Nanobody substitutions against a Burkholderia thioesterase

The target is a thioesterase from Burkholderia: MPAKRTAISMMFGKHGLVGCGRRSADEFHPEVLSTSALVGVVEEACVRAMRADIRGDQCSIGNVMHFRHLAPTPSQAEVFATATFRMFDGELYWFDVVVADAAGPVASGSHARSIVERSAIGFKTG

The starting nanobody, numbered sequentially along its chain, is: QVQLVESGGGLVQAGGSLRLSCAASGSISRILYMGWYRQAPGKQRELVAAIIGEDIILYGDFVKGRFTISRGNAKNTVYLQMNSLSVEDTAVYYCAAIALTDSGSINDYWGQGTQVTVSS

Co-folded model of the target and the binder:
């Protein structure tokens, strides 16, 4: 069984920055974390929660992400993410996820992952 | 309908203490995050203290051991014990939470805020 609760903190460098879609905004890069960077943090928390259930010939893969990005976070600010194990539905391990920073709640949602054999990913052999 | 209600704010002299409380009510299956933030006029909102899940506690850097967050005996209640208060602690203090509702939604919630004023 996954750990009931797994928490991590992370500080992003400039790689997590948002790209704005307008030309003038493309020349000015706001120093805030992207939604994808935050999704990565919660995925990492869930991966850690499942670590004890995964053998060396296995890995987990993400299947569902329901994610609300509630507030911007400066790129150099520390974020804190928690994955709380909800249930195993017979196929997927479900987690409730939250992210917060120094200014308040940043994101929340749910994430589901499955355990697969490493040989089933990446190769199909005849 | 999840609601957060703060209490315990007020006027206190420098060096004094206050205890804030926040109770979450409504159709709540689980509190995932609950804590305190503050905002002074013209300043950005900043973390004071938070409890994540059951036992993980964060404090803002400025707290330096002066404040303590704790759970209450009452369901879905947190307290903030604030000691050694100084004028720089003057702000509106907001309770914030992330909660899983009985309907399966996960959302953030904020209280209305309670004013803390520290006089010299």
């Amino acid at each position: 069984m996954p750990a009931k609760r797994t928490a991590i903190s992370m500080m992003f460098g400039k790689h997590g920055l948002v790209g704005c879609g307008r030309r003038s905004a493309d020349e000015f890069h706001p120093e805030v974390l992207s939604t994808s960077a935050l999704v990565g943090v919660v995925e990492e928390a869930c991966v850690r929660a499942m670590r004890a259930d995964i053998r060396g010939d296995q890995c987990s893969i993400g299947n569902v992400m329901h994610f609300r990005h509630l507030a911007p976070t400066p790129s150099q600010a520390e974020v804190f993410a928690t994955a709380t194990f909800r249930m195993f539905d017979g196929e997927l391990y479900w987690f409730d996820v939250v992210v917060a920073d120094a200014a308040g709640p940043v994101a929340s949602g749910s994430h589901a992952r499955s355990i697969v054999e490493r040989s089933a990913i990446g190769f199909k052999t005849g | 309908q999840v609601q957060l209600v703060e209490s315990g704010g007020g006027l206190v002299q420098a060096g004094g203490s206050l205890r804030l409380s926040c109770a979450a009510s409504g159709s709540i299956s689980r509190i995932l995050y609950m804590g305190w933030y503050r905002q002074a006029p013209g300043k950005q909102r900043e973390l004071v203290a938070a409890i994540i899940g059951e036992d993980i506690i964060l404090y803002g850097d400025f707290v330096k051991g002066r404040f303590t967050i704790s759970r209450g005996n009452a369901k879905n209640t947190v307290y903030l014990q604030m000691n050694s208060l100084s004028v720089e602690d003057t702000a509106v203090y907001y309770c914030a939470a992330i909660a899983l509702t009985d309907s399966g939604s996960i959302n953030d919630y904020w209280g209305q805020g309670t004013q803390v004023t520290v006089s010299s």

All structures and changes in binding described here are computed predictions, and none has been measured.

The first candidate carries Asp108Gly in the nanobody's CDR3, and its predicted affinity is lower than that of the starting sequence, which remains the template. Glycine removes a negative charge and gives the backbone more freedom. Neither version settles into a reliable position on the target, so there are no contacts to explain the loss.

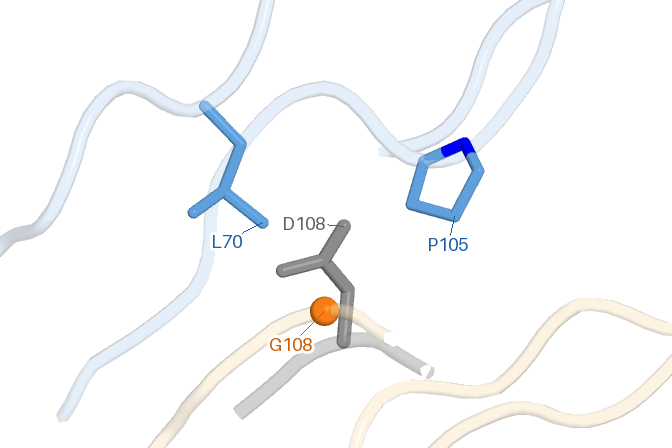
Asp108Gly is shown with target Leu70 and Pro105, with the old side chain in gray, the new one in orange and target residues in blue. The close-ups each come from a single predicted structure, whose polar contacts are dashed; the discussion ignores those that don't recur across predictions.

With Ile56Gln in CDR2, predicted binding is essentially unchanged, and the template stays as it is. A branched hydrocarbon gives way to a longer, polar amide, but the nanobody's placement is uncertain with either, so the tie says little about what this position prefers.

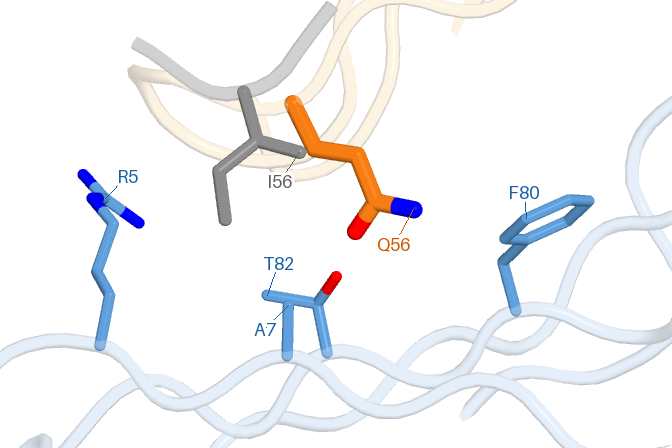
Ile56Gln is shown with target Arg5, Ala7, Phe80 and Thr82.

Leu32Ile, in CDR1, is predicted to weaken binding and is dropped. The substitution preserves size and hydrophobicity while moving the branch next to the backbone. That suggests shape matters here, although there is no dependable model of the complex to show how.

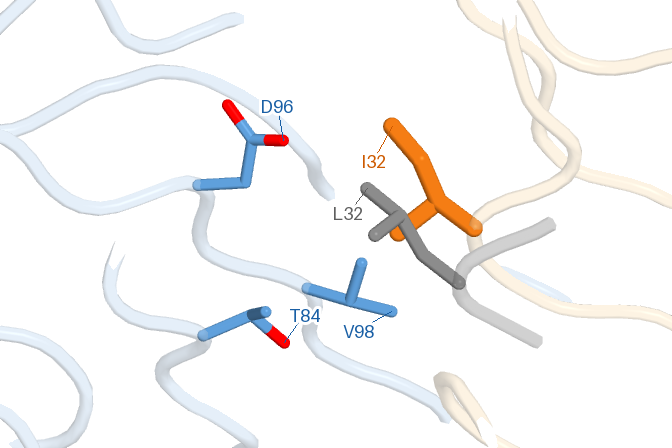
Leu32Ile is shown with target Thr84, Asp96 and Val98.

Combining Leu32Val in CDR1 with Ala96Ser at the base of CDR3 gives a poorer predicted binder than the template. Valine is shorter than leucine and branches at the beta carbon, while serine adds a hydroxyl to a small nonpolar side chain. The binding mode is still unresolved, and the loss cannot be assigned to either substitution. Neither is kept.

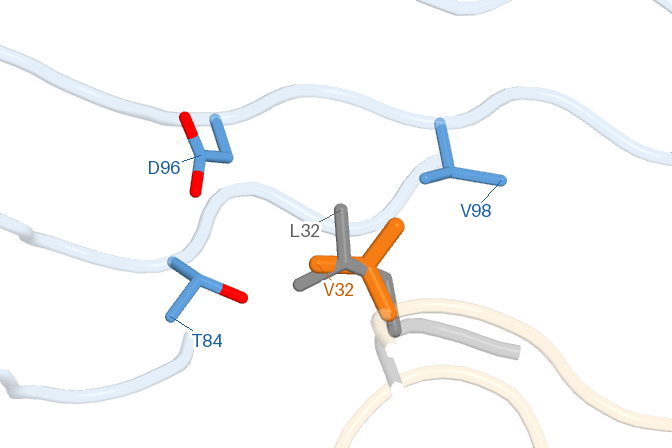
Leu32Val is shown with target Thr84, Asp96 and Val98.

The next candidate has Ile98Leu in CDR3, and predicted binding is reduced. Here the branch moves one carbon away from the backbone, at constant size. Without a trustworthy placement, an effect on the loop cannot be told from an effect at the interface. The template keeps isoleucine.

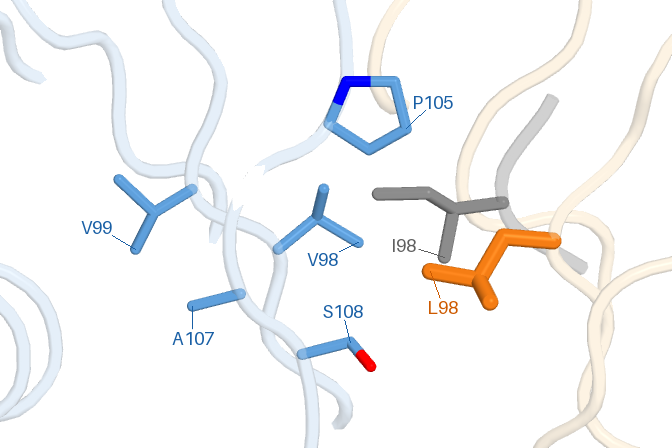
Ile98Leu is shown with target Val98, Pro105 and Ser108.

At the same position, Ile98Phe also lowers predicted affinity and is set aside. Phenylalanine offers a larger, flat hydrophobic surface, so extra nonpolar bulk alone does not seem to help. Again, no reliable contacts are available to interpret.

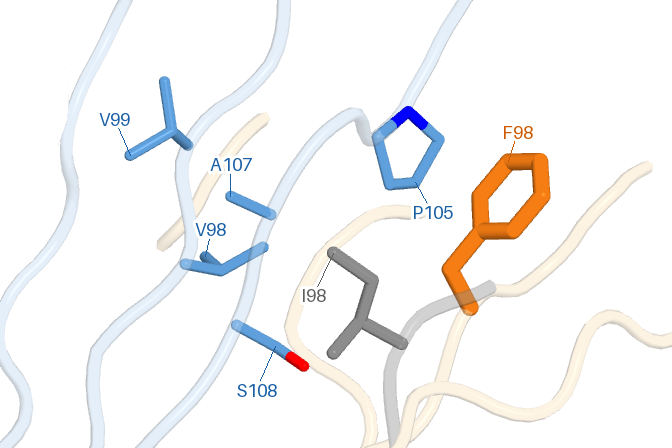
Ile98Phe is shown with target Val98, Pro105 and Ser108.

Ile56Val in CDR2 and Asp108Ala in CDR3 together make a better predicted binder, which becomes the template. The nanobody now takes up a defined position. Its Val56 lies against target Arg5, Ala7 and Thr82, and its Ala108 rests on target Pro105. A methyl group plausibly suits the nonpolar proline ring better than a carboxylate, which is costly to strip of water. Glycine would remove the charge but leave no side chain to meet the ring, which could explain its earlier result. Still, neither substitution is tested alone, so the credit belongs to the pair.

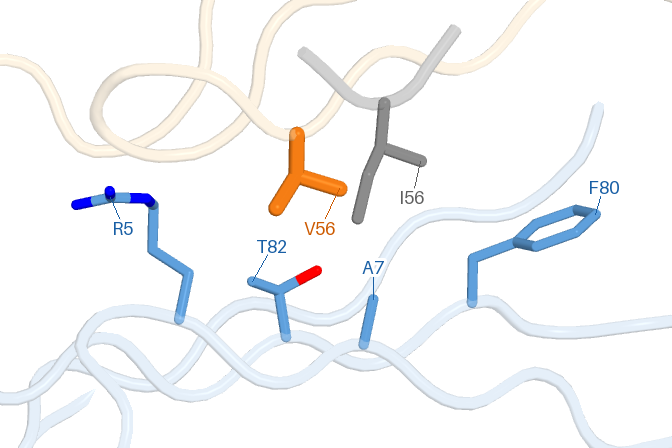
Ile56Val is shown with target Arg5, Ala7, Phe80 and Thr82.

On this template, Leu58Phe in CDR2 with Asn107Tyr in CDR3 makes predicted binding much weaker. In the template, Leu58 sits against target Phe80, and Asn107 only grazes target Arg68 and Leu70. With the two aromatic replacements, the defined binding mode is lost. One or both rings may be too large to accommodate, but their effects cannot be separated, and both are discarded.

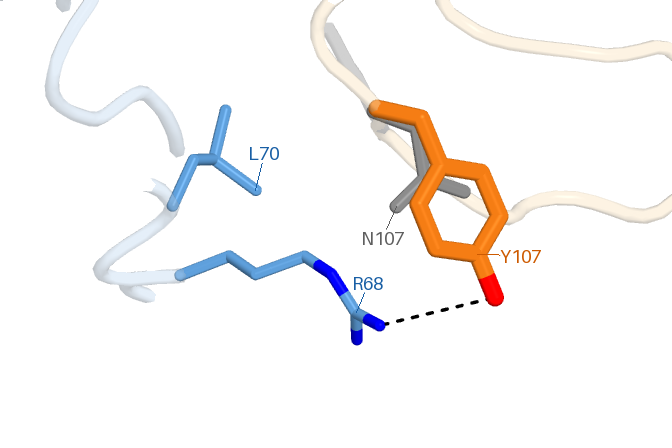
Asn107Tyr is shown with target Arg68 and Leu70.

Arg30Gly in CDR1 comes with Asp55Pro in CDR2, and predicted affinity is lower. Each original residue makes a salt bridge: nanobody Arg30 with target Asp96, and nanobody Asp55 with target Arg5. Arg30 also lies near the positive charge of target Arg86, but any relief from removing that repulsion appears insufficient, and the candidate can no longer be placed with confidence. Losing the bridges is a likely cause, though glycine and proline could also reshape the loops. The template retains both charged residues.

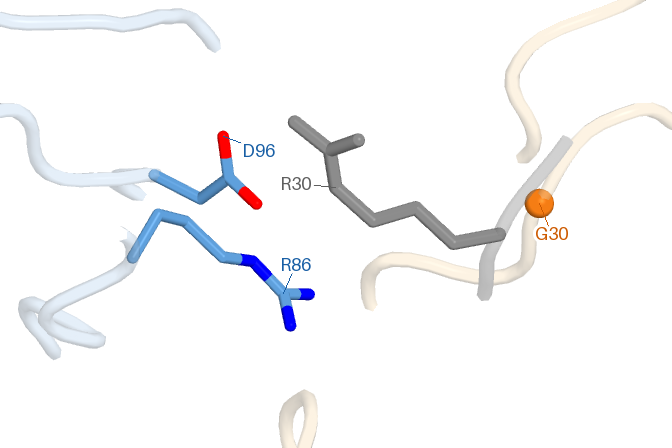
Arg30Gly is shown with target Arg86 and Asp96.

Ser105Tyr, in CDR3, is predicted to strengthen binding and joins the template. The serine has no persistent partner on the target, whereas the tyrosine reaches target Arg68 and lies against it. An aromatic ring is a good match for arginine's long chain and flat, charged tip, so this added contact probably accounts for the gain.

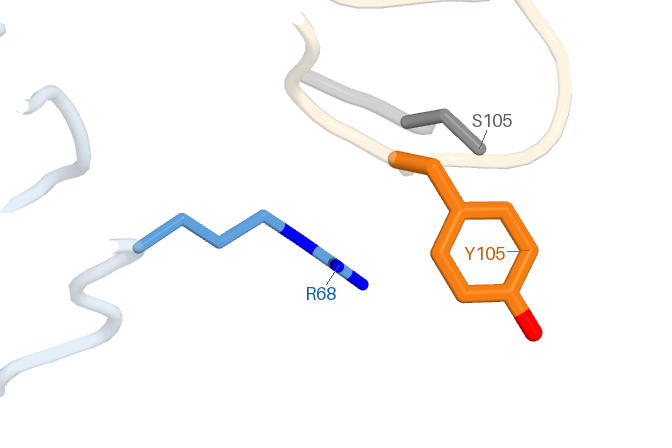
Ser105Tyr is shown with target Arg68.

With Ile52Val in CDR2, predicted binding is improved, and this candidate takes over as the template. Valine is one carbon smaller but touches the same target strand residues, Thr82 and Val98. Elsewhere, nanobody Leu58 loses its contact with target Phe80. The smaller side chain may let CDR2 sit more comfortably on the strands, but the contacts alone do not explain the improvement.

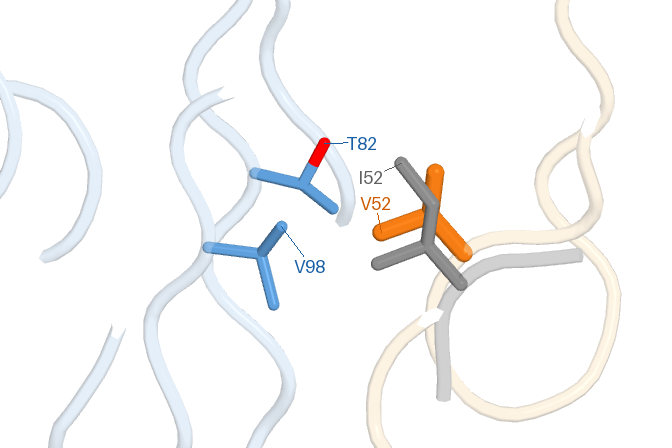
Ile52Val is shown with target Thr82 and Val98.

Asn107Ser in CDR3 leaves predicted binding about the same and is not carried forward. Asparagine brushes target Arg68 and Leu70, and serine brushes only Leu70. Exchanging one small polar residue for another seems to matter little where contact is so light.

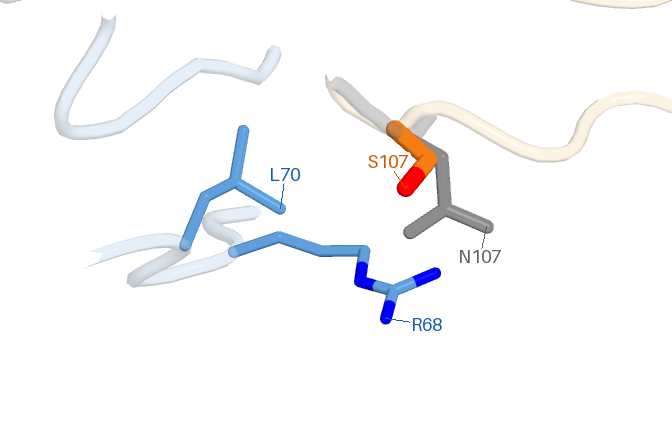
Asn107Ser is shown with target Arg68 and Leu70.

Ile98Leu, now made in the current template, gives a far poorer predicted binder and is rejected. The nanobody's isoleucine fits against target Leu70, Pro105 and Ser108. Leucine keeps the latter two but trades Leu70 for target Val98, while nanobody Leu58 regains its contact with target Phe80. A change as far off as CDR2 suggests that the nanobody shifts on the surface. Isoleucine's particular branching may be what seats CDR3, a reading consistent with the earlier leucine and phenylalanine results.

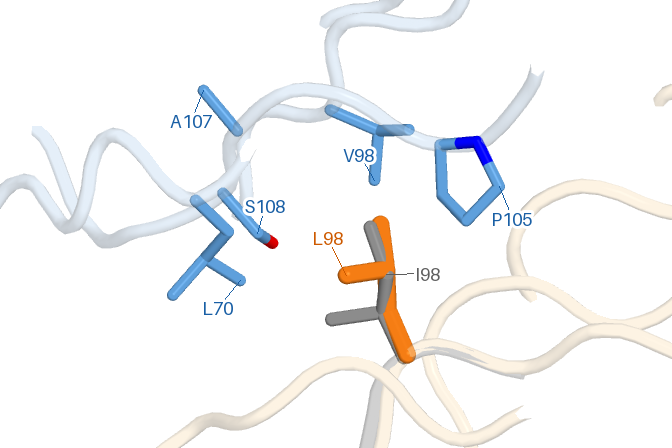
Ile98Leu is shown with target Leu70, Val98, Pro105 and Ser108.

When Leu32Ile is repeated on this template, predicted binding is reduced, so leucine stays. Leucine lies against target Asp96, whereas isoleucine leaves that residue and only skims target Val98 and Ser108. In CDR3, nanobody Ile106 also loses contact with target Gly109. Branching next to the backbone appears to fit poorly at this CDR1 position, in line with the earlier isoleucine and valine candidates, although the valine came with a second substitution.

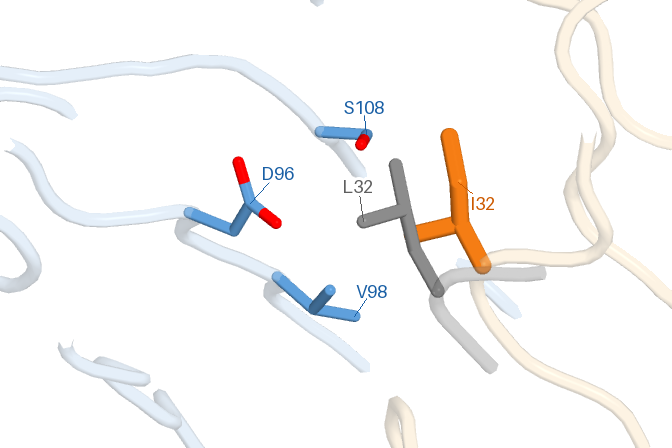
Leu32Ile is shown with target Asp96, Val98 and Ser108.

With Ile98His in CDR3, predicted affinity is much lower, and the template is retained. The side chain that meets target Leu70, Pro105 and Ser108 becomes a flat, polar imidazole, and the complex no longer has a well-defined arrangement. Histidine probably matches neither the shape nor the largely nonpolar character of this patch.

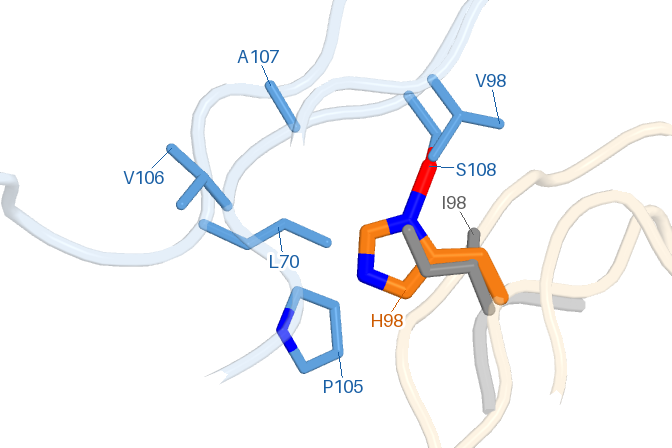
Ile98His is shown with target Leu70, Val98, Pro105 and Ser108.

The best design overall carries Ile52Val, Ile56Val, Ser105Tyr and Asp108Ala. It is a far better predicted binder than the starting nanobody, though its interface is modelled with only moderate confidence.

Its sequence is: QVQLVESGGGLVQAGGSLRLSCAASGSISRILYMGWYRQAPGKQRELVAAIVGEDVILYGDFVKGRFTISRGNAKNTVYLQMNSLSVEDTAVYYCAAIALTDSGYINAYWGQGTQVTVSS

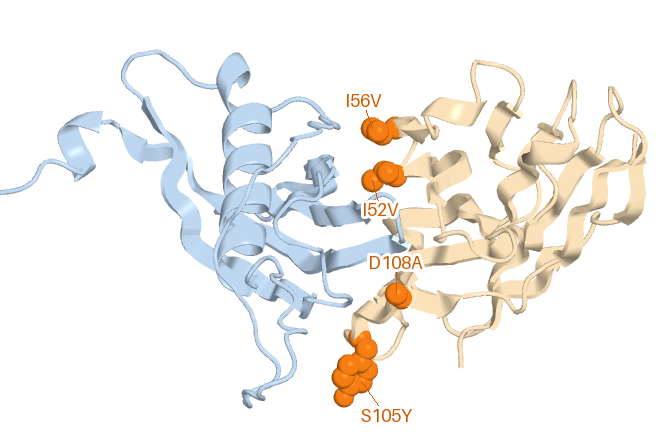
The final complex is shown with the target in pale blue, the nanobody in pale orange and the side chains that differ from the start as orange spheres.

For this target, the predictions favor a closely fitted, largely nonpolar surface around target Pro105. The nanobody supplies it with the aromatic rings of Tyr33, Tyr37 and Trp110, the small methyl groups of Ala96 and Ala108, and Ile98, which also reaches target Leu70 and Ser108. Isoleucine is preferred there over leucine, phenylalanine and histidine. Hydrogen bonds accompany this packing: framework Tyr37, Arg45 and Leu47 engage the backbone of target Asp101, Ala103 and Ala102, respectively, with Leu47 using its own backbone. Nanobody Ile106 makes a backbone hydrogen bond with target Arg68 and covers target Ser108 and Gly109. The framework residues, Tyr33 and Ile106 are never varied, so their importance rests on the modelled structure alone.

Around that center, the predictions favor leucine at nanobody position 32 and compact hydrophobic residues at 52 and 56, where both valines meet target Thr82, although Val56 is supported only jointly with Ala108. They also favor keeping the complementary charges of nanobody Arg30 and Asp55, opposite target Asp96 and Arg5. Tyrosine is preferred to serine at nanobody position 105, even though its contact with target Arg68 is not among those seen in the final model. Position 107 accepts asparagine or serine, and contact between nanobody Leu58 and target Phe80 appears dispensable. The nanobody changes to avoid, on these predictions, are replacing Ile98, beta-branching at 32, glycine at 108, removing both salt bridges, and introducing aromatic rings at 58 and 107 together.